The target was a type II toxin-antitoxin system antitoxin of the RelB/DinJ family, from Enterobacteriaceae. Its site was a mostly helical surface on which nonpolar side chains lay beside polar and charged ones.

Target sequence: MALSQISVRIDDELKQRTDETMKLLGTNPTQAITLLYQYIAENGKLPFTVSSRLFSSEEYTRRLITTARSVFEYWRLLTETSSTPRAKNGMAYSMTMAGHISKLHNDLIYDCGTLSGEEVASLMDVMEAILSTPPSFYNGEAGGQELQDKLHAADQTILAIQKNHGLEAQRREDFDFLK

Starting minibinder, 71 residues: GFEDRFSDPQDRFVLDLKILLKAEFGDMKGEEREEALREFAEVAREALKEEGIPFESLEEVYEFLVYLVDS

A model of the two together, with the target as the first chain:
Amino acid sequence: MALSQISVRIDDELKQRTDETMKLLGTNPTQAITLLYQYIAENGKLPFTVSSRLFSSEEYTRRLITTARSVFEYWRLLTETSSTPRAKNGMAYSMTMAGHISKLHNDLIYDCGTLSGEEVASLMDVMEAILSTPPSFYNGEAGGQELQDKLHAADQTILAIQKNHGLEAQRREDFDFLK
Amino acid sequence: GFEDRFSDPQDRFVLDLKILLKAEFGDMKGEEREEALREFAEVAREALKEEGIPFESLEEVYEFLVYLVDS
């Protein structure tokens, strides 16, 4: 039986913590790496999404929340700038927003990081509220208070989630969606 | 039809786009809706291309948008 060797360089602290954790779990690096190779060979894919594992779970979760805040701030900006002179730009921003929302939906479905089920459901509700509140709604007087109520509810939902995960309320100038 | 053109990630984008289109244009009728959707098609073409759904003409984009609103 022929054997091959794999050599990698890993951050010393990460390796030490990981080796300690594997020992507590009753396994070792050779076993874990062998199982990973077997999974890839049998399934033709990684057992995890690469993008979701470039960061710690906490960092990844904070990026998800920041993305949600960015999408909301973009929506809020549309509600402030959807006058007649900017109607065509509002349509372009709506398409861009649908793109960002769909990516966030996919991410939340496949890897929500450390978000709770209730937090995920709340973010899904925010994204759906945005999708169902079209630019023409912003141009009509019928949307005045109802629109402000929707904006406030979504803002409060995202703020609560940000607070739960150690993010301070971010200001609009921190989001460069339109530049 | 159009359903056969989409991968799994594109399926989510198309579903979200349909929600938006129905909310924006679903209550419009006749020539008013046609004119609005043709204007929207002008801005939608590039965004659809960026999402991996290119069309050869604005007429094809318009027909796709009509399909989503009515489906």
């Amino acid at each position: 039986m022929a054997l091959s060797q794999i050599s990698v360089r890993i951050d010393d602290e990460l390796k030490q913590r990981t080796d300690e954790t594997m020992k507590l779990l009753g396994t070792n690096p050779t076993q874990a790496i062998t199982l990973l190779y077997q999974y890839i060979a049998e399934n033709g894919k990684l057992p995890f999404t690469v993008s979701s594992r470039l960061f710690s779970s906490e960092e990844y979760t904070r990026r998800l929340i920041t993305t949600a805040r960015s999408v909301f701030e973009y929506w809020r900006l549309l509600t402030e700038t959807s006058s007649t002179p900017r109607a065509k730009n509002g349509m372009a921003y709506s398409m861009t927003m649908a793109g960002h929302i769909s990516k966030l939906h996919n991410d939340l479905i496949y890897d929500c990081g450390t978000l709770s089920g209730e937090e995920v459901a709340s973010l899904m509700d925010v994204m759906e509220a945005i999708l169902s509140t079209p630019p023409s709604f912003y141009n009509g007087e019928a949307g005045g208070q109802e629109l402000q109520d929707k904006l406030h509810a979504a803002d409060q939902t995202i703020l609560a989630i940000q607070k739960n995960h150690g993010l301070e309320a971010q200001r609009r100038e921190d989001f460069d969606f339109l530049k | 039809g159009f359903e056969d053109r989409f991968s799994d990630p594109q399926d989510r984008f198309v579903l979200d786009l349909k929600i938006l289109l129905k909310a924006e244009f679903g209550d419009m009728k006749g020539e008013e809706r046609e004119e609005a959707l043709r204007e929207f098609a002008e801005v939608a073409r590039e965004a659809l291309k960026e999402e991996g759904i290119p069309f050869e003409s604005l007429e094809e984009v318009y027909e796709f948008l009509v399909y989503l609103v009515d489906s």

All structures were computed, and every binding outcome was a prediction drawn from a modeled interface, not a measurement.

At the start, binder helix 1 ran from target S102, H105 and N106, past L131, to P134 and S136. Binder helix 2 covered target K88, M91, A92 and M95. Each candidate carried mutations in the binder and was compared with the baseline, the best design up to that point.

A44→W rendered the binder far less sticky toward the target in the prediction. In helix 2, A44 had rested against target M95, whereas the tryptophan variant could not be placed reliably. A space suited to a methyl group probably had no room for an indole ring.

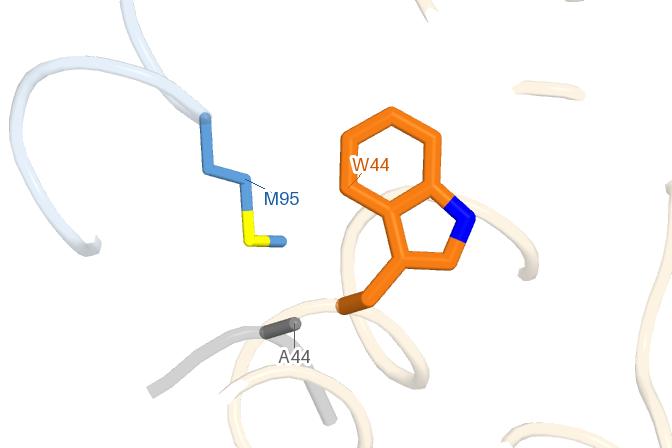
A44→W beside target M95, with the old side chain in gray, the new one in orange and the target residue in blue. Dashes in these pictures mark polar contacts in a single prediction; the text counts only contacts that most of the models share.

With P9→Q, the binder was predicted to hold tighter than the baseline. The helix 1 proline had only grazed target N106, while glutamine hydrogen-bonded to both S102 and N106. Its flexible amide apparently suited this polar patch. Binder D8 also gained a hydrogen bond to target Y110, although binder L48 lost contact with target M95. The mutation was carried forward.

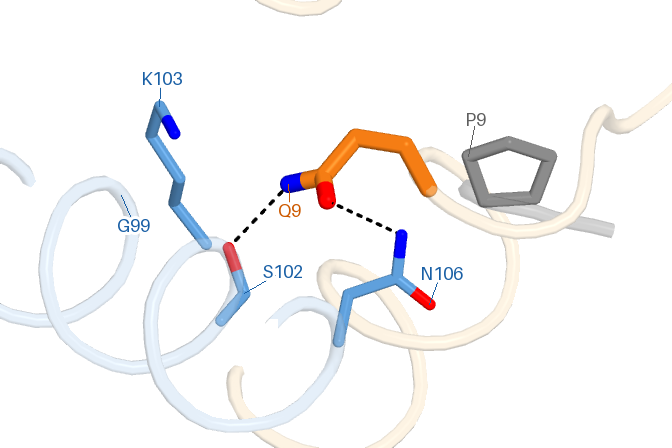
P9→Q with target G99, S102, K103 and N106.

Against the target, the A23→W variant performed far worse than the baseline in the model. A23, in helix 1, had sat against target S132 and P134, and no dependable complex emerged with tryptophan. The helix probably approached the target too closely here to admit a large ring.

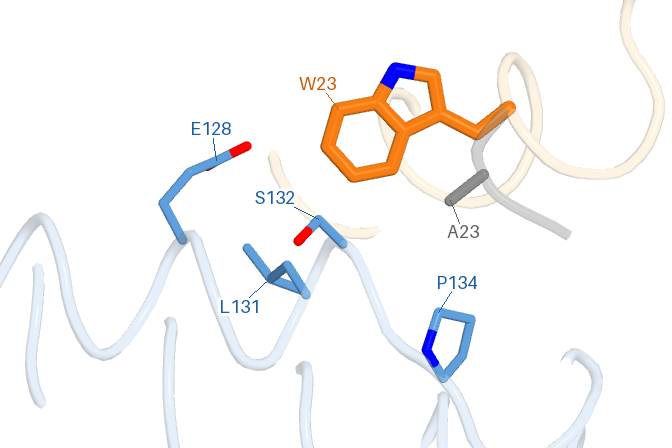
A23→W with target E128, L131, S132 and P134.

When V43→K was introduced, the predicted verdict for binding was impairment. The helix 2 valine had touched target K88, M91 and A92, but lysine kept only A92. The loss of compact nonpolar packing was a plausible cause, perhaps compounded by a positive charge near target K88.

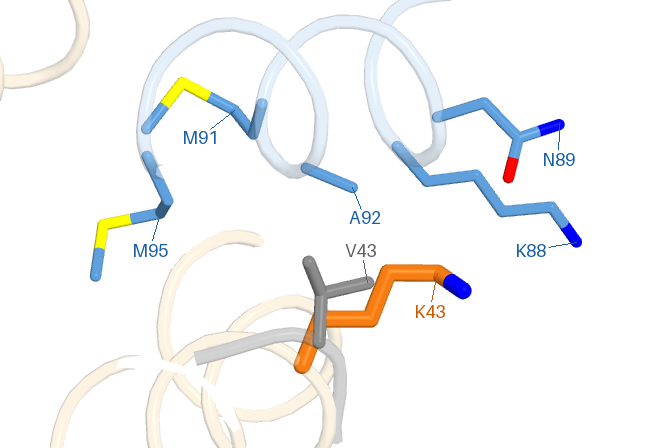
V43→K with target K88, N89, M91, A92 and M95.

In comparison to the baseline, the binder carrying D16→P + A23→L showed a large loss of predicted affinity. In helix 1, D16 had hydrogen-bonded to target H105 and the backbone of S102, while A23 had met target S132 and P134. The variant's position on the target was uncertain. Proline could have disrupted both the helix and those bonds, and leucine could have crowded the interface, but their effects were not separable.

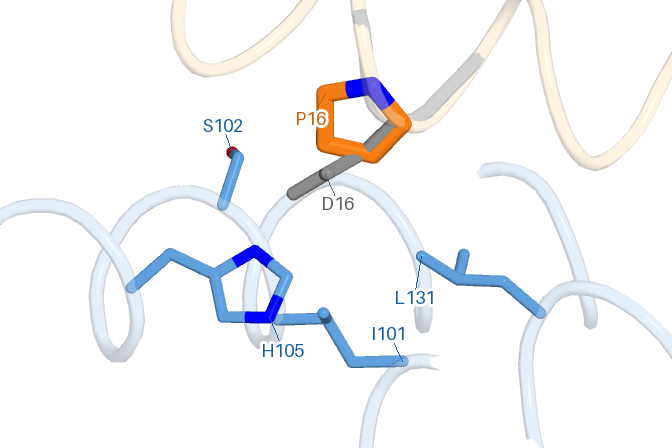
D16→P with target I101, S102, H105 and L131, the variant laid onto the earlier design's pose.

D27→F gave a binder expected to be looser than the baseline. Neither residue at this loop position made lasting contact with the target. Binder D8 lost its packing against target Y110, but the contacts offered no clear explanation for the decline.

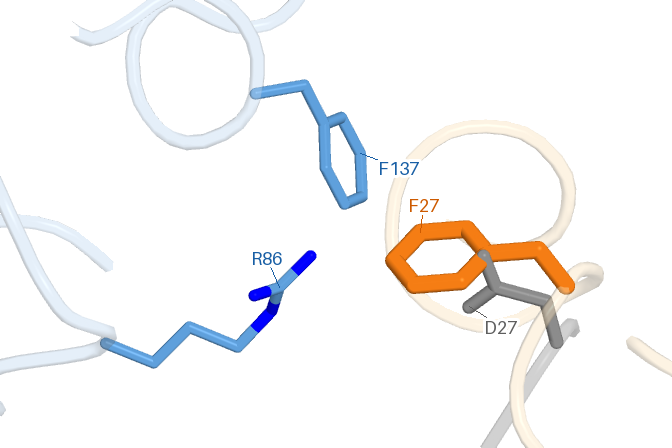
D27→F with target R86 and F137.

The F25→N candidate was predicted to perform worse against the target than the baseline. F25, in helix 1, had lacked a stable target contact, whereas asparagine touched target M91 and the binder shifted. Binder R12 gained a hydrogen bond to target H105 and a salt bridge to E128, but target S102 lost its hydrogen bond with binder Q9 and its packing with binder D16. The phenylalanine may have supported the original arrangement from within the binder.

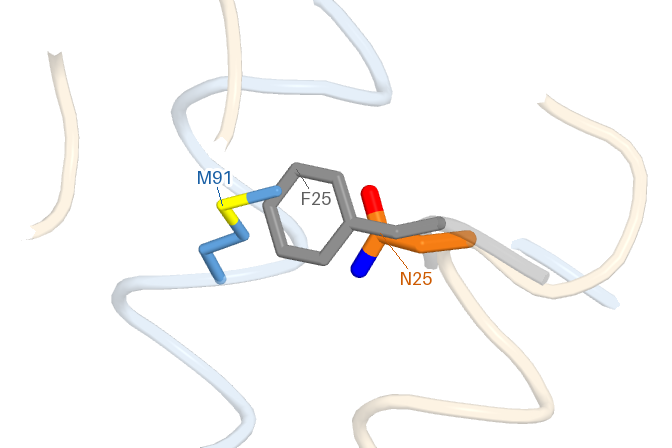
F25→N with target M91, the old binder laid onto the new pose.

For A23→I, the computed verdict was severe impairment of binding. Alanine's fit against target S132 and P134 gave way to a complex that could not be modeled with confidence. Tryptophan, and leucine in a double mutant, had given the same result, suggesting that this position needed a small side chain more than added hydrophobic surface.

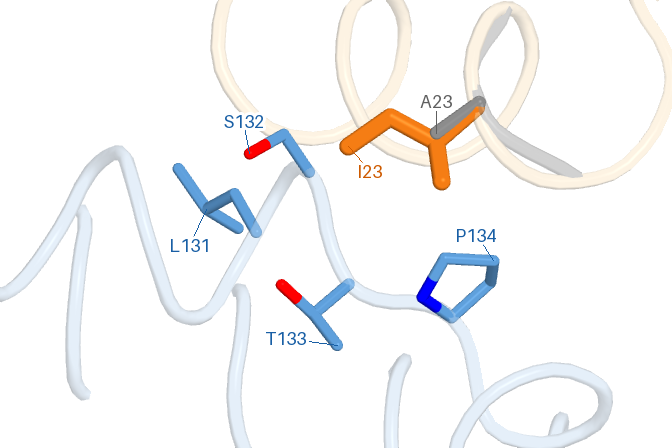
A23→I with target L131, S132, T133 and P134, the variant superposed on the earlier design's pose.

Relative to the baseline, F13→Y + F40→V brought a gain in predicted affinity. In helix 1, tyrosine kept phenylalanine's packing against target A98, G99 and S102, and exchanged packing on M95 for a hydrogen bond to its backbone. In helix 2, F40 had touched target M91 and M95, whereas valine touched A87 and M91. Binder L20 now reached both methionines, and binder R12 met target N106. The added hydroxyl, the room freed by valine, or both may have helped. The pair was carried forward.

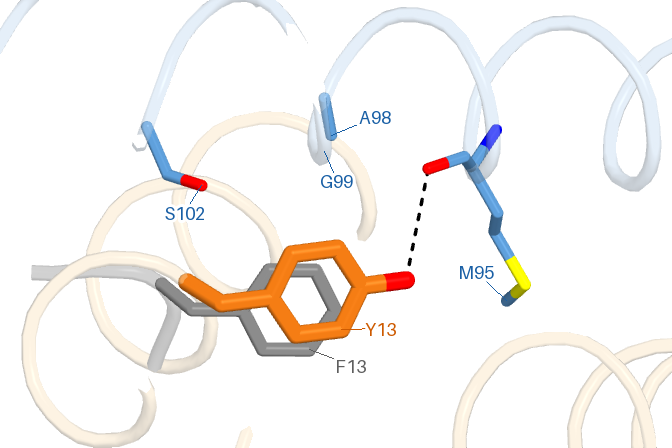
F13→Y with target M95, A98, G99 and S102.

A47→I made the modeled binder stickier toward the target. Alanine at this helix 2 position had reached only target M95. Isoleucine reached A92 as well, and binder L48 regained its contact with M95. Unlike binder A23, this alanine apparently bordered space that a branched nonpolar side chain could fill. The mutation joined the baseline.

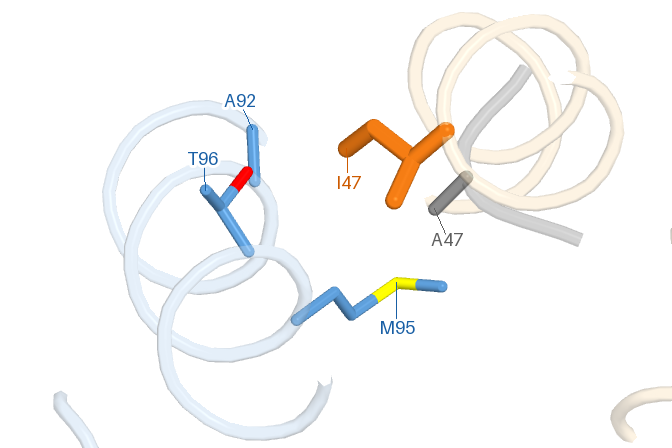
A47→I with target A92, M95 and T96.

With D16→I, binding was predicted to be far looser than that of the baseline. Isoleucine lay against target A98, I101 and L131 but could not reproduce aspartate's hydrogen bonds to H105 and the S102 backbone. Binder Q9 also stopped hydrogen-bonding to target S102 and N106. Nonpolar packing seemed a poor substitute for this polar network.

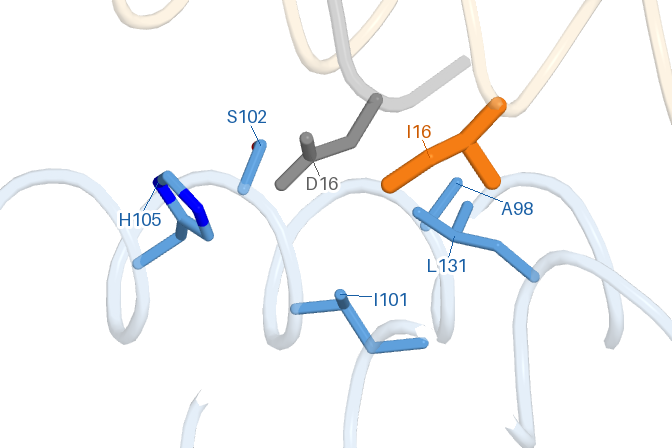
D16→I with target A98, I101, S102, H105 and L131.

Against the target, the E39→D variant performed about on par with the baseline in the model. The helix 2 glutamate had leaned on target K88, while the shorter aspartate made no persistent contact. That peripheral interaction appeared to contribute little, and the baseline kept E39.

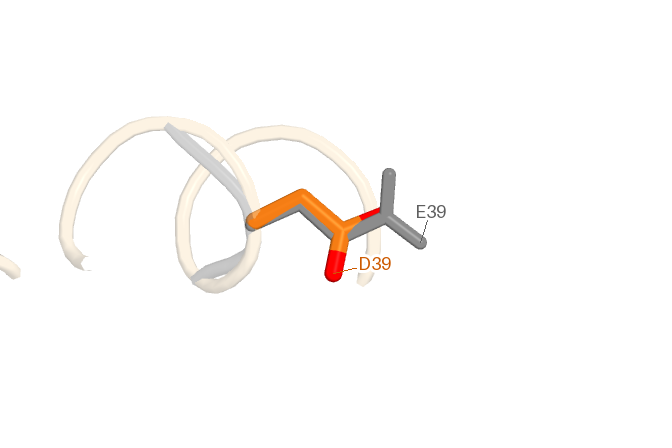
E39→D, the old binder laid onto the new pose, with no target residue close enough to be drawn.

When D16→E was introduced, the predicted result was a large impairment of binding. Glutamate touched target I101, S102 and L131, yet made neither of aspartate's hydrogen bonds to H105 and the S102 backbone. Binder Y13 and I19 lost contact with target S102 and S132, respectively. Because the charge was preserved, the result implied that aspartate's exact reach mattered.

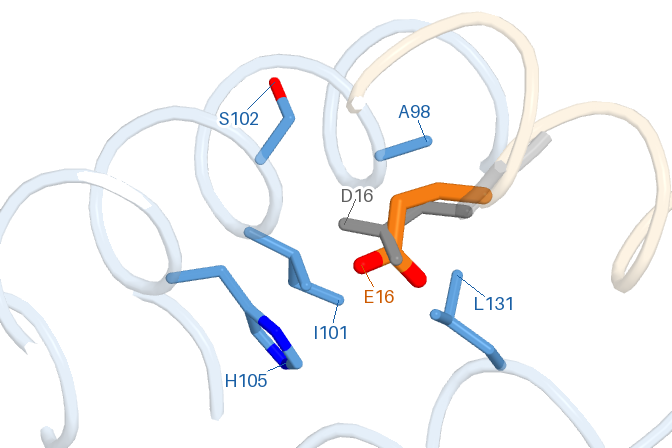
D16→E with target A98, I101, S102, H105 and L131.

Compared with the baseline, the binder carrying Y13→R showed a steep loss of computed affinity. Arginine kept contact with target S102 but lost tyrosine's packing on A98 and G99 and its bond to the M95 backbone. Binder Q9 lost its hydrogen bonds, and binder D16 bonded to the side chain of target S102 instead of its backbone. An aromatic ring probably covered the small target residues better than a flexible, charged chain.

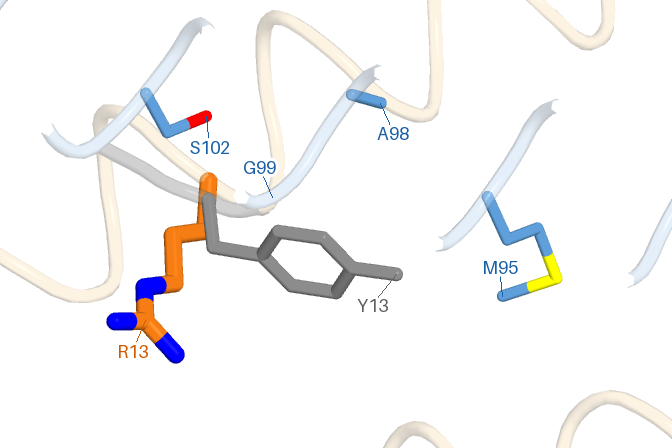
Y13→R with target M95, A98, G99 and S102.

L17→H + E42→F was predicted to render the binder much less sticky. L17 in helix 1 had contacted target M95, and E42 in helix 2 had formed a salt bridge with target K88. No trustworthy placement was found for the variant. Added polarity beside the methionine and removal of the charge pair were both plausible causes, but neither was tested alone.

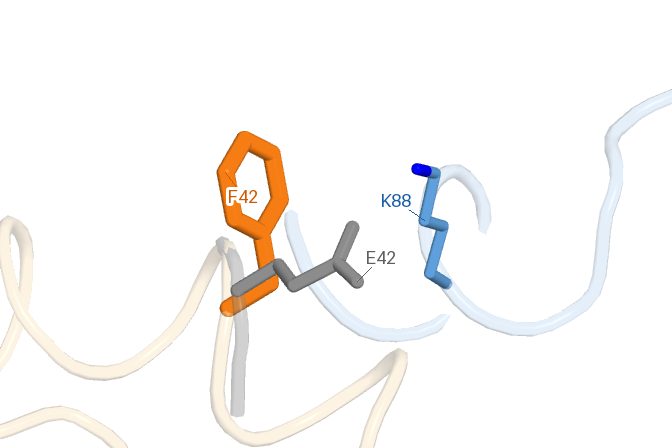
E42→F with target K88, the variant overlaid on the earlier design's pose.

I19→Y yielded a binder expected to hold more loosely than the baseline. The helix 1 isoleucine had spanned target L131 and S132, whereas tyrosine met only L131. The flat ring apparently fitted this surface less well than a branched aliphatic side chain.

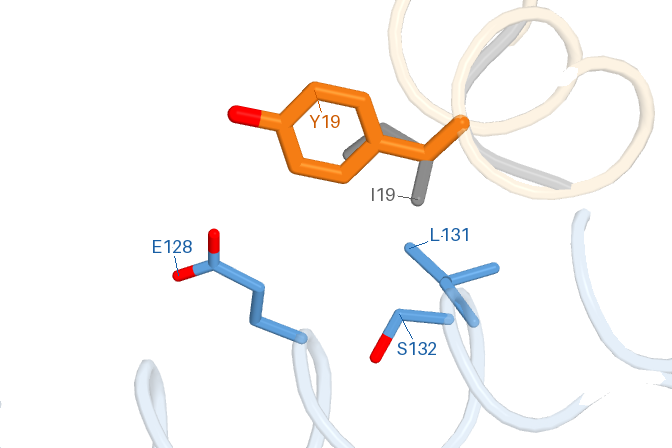
I19→Y with target E128, L131 and S132.

The Q9→E + I19→A candidate performed worse than the baseline in the prediction. Q9 had hydrogen-bonded to target S102 and N106 and rested on K103, but glutamate only brushed N106. Alanine scarcely reached target L131, where isoleucine had covered both L131 and S132. Losing the amide's hydrogen-bond donor, losing nonpolar bulk, or both could have accounted for the decline.

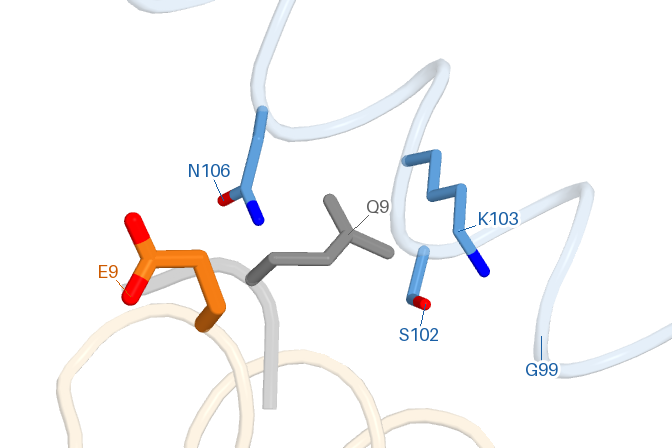
Q9→E with target G99, S102, K103 and N106.

The best design overall carried P9→Q + F13→Y + F40→V + A47→I. It was predicted to bind far better than the starting design, and its interface was modeled with confidence.

Final sequence: GFEDRFSDQQDRYVLDLKILLKAEFGDMKGEEREEALREVAEVAREILKEEGIPFESLEEVYEFLVYLVDS

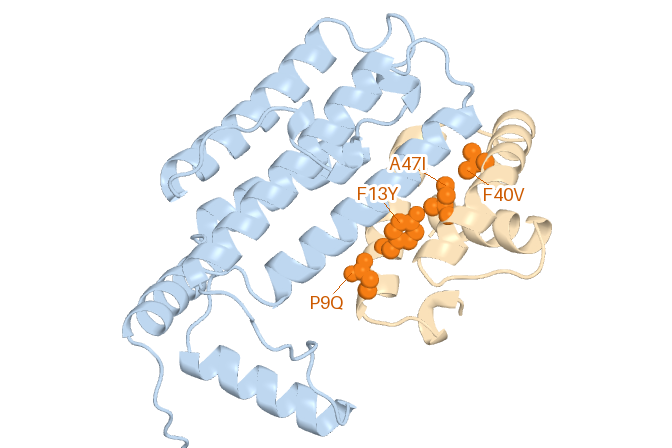
The final complex, with the target in pale blue, the binder in pale orange and side chains that differ from the start as orange spheres.

Taken together, the predictions favored precise hydrogen bonding around target S102, H105 and N106. Aspartate at binder position 16 appeared central, since both isoleucine and the closely related glutamate fared far worse. Glutamine was preferred at position 9. Position 13 favored an aromatic ring over target A98 and G99, with tyrosine also reaching the M95 backbone, although its benefit was seen only together with valine at position 40.

Around target M91, A92 and M95, the favored design presented nonpolar side chains at binder positions 17, 20, 25, 40, 43, 44, 47 and 48. Size preferences were local: isoleucine improved on alanine at 47, while alanine far outperformed tryptophan at 44. Near target L131, S132 and P134, the predictions favored isoleucine at binder position 19 and alanine at 23. At the edges, binder E24 hydrogen-bonded to target S136, and binder E42 and E51 paired with target K88 and K103, though no candidate isolated these contributions.

The predictions argued against enlarging binder A23, placing a bulky ring at 19 or 44, and introducing positive charge at 13 or 43. They also disfavored asparagine at 25 and phenylalanine at 27, so a position without a steady target contact was not necessarily free to change.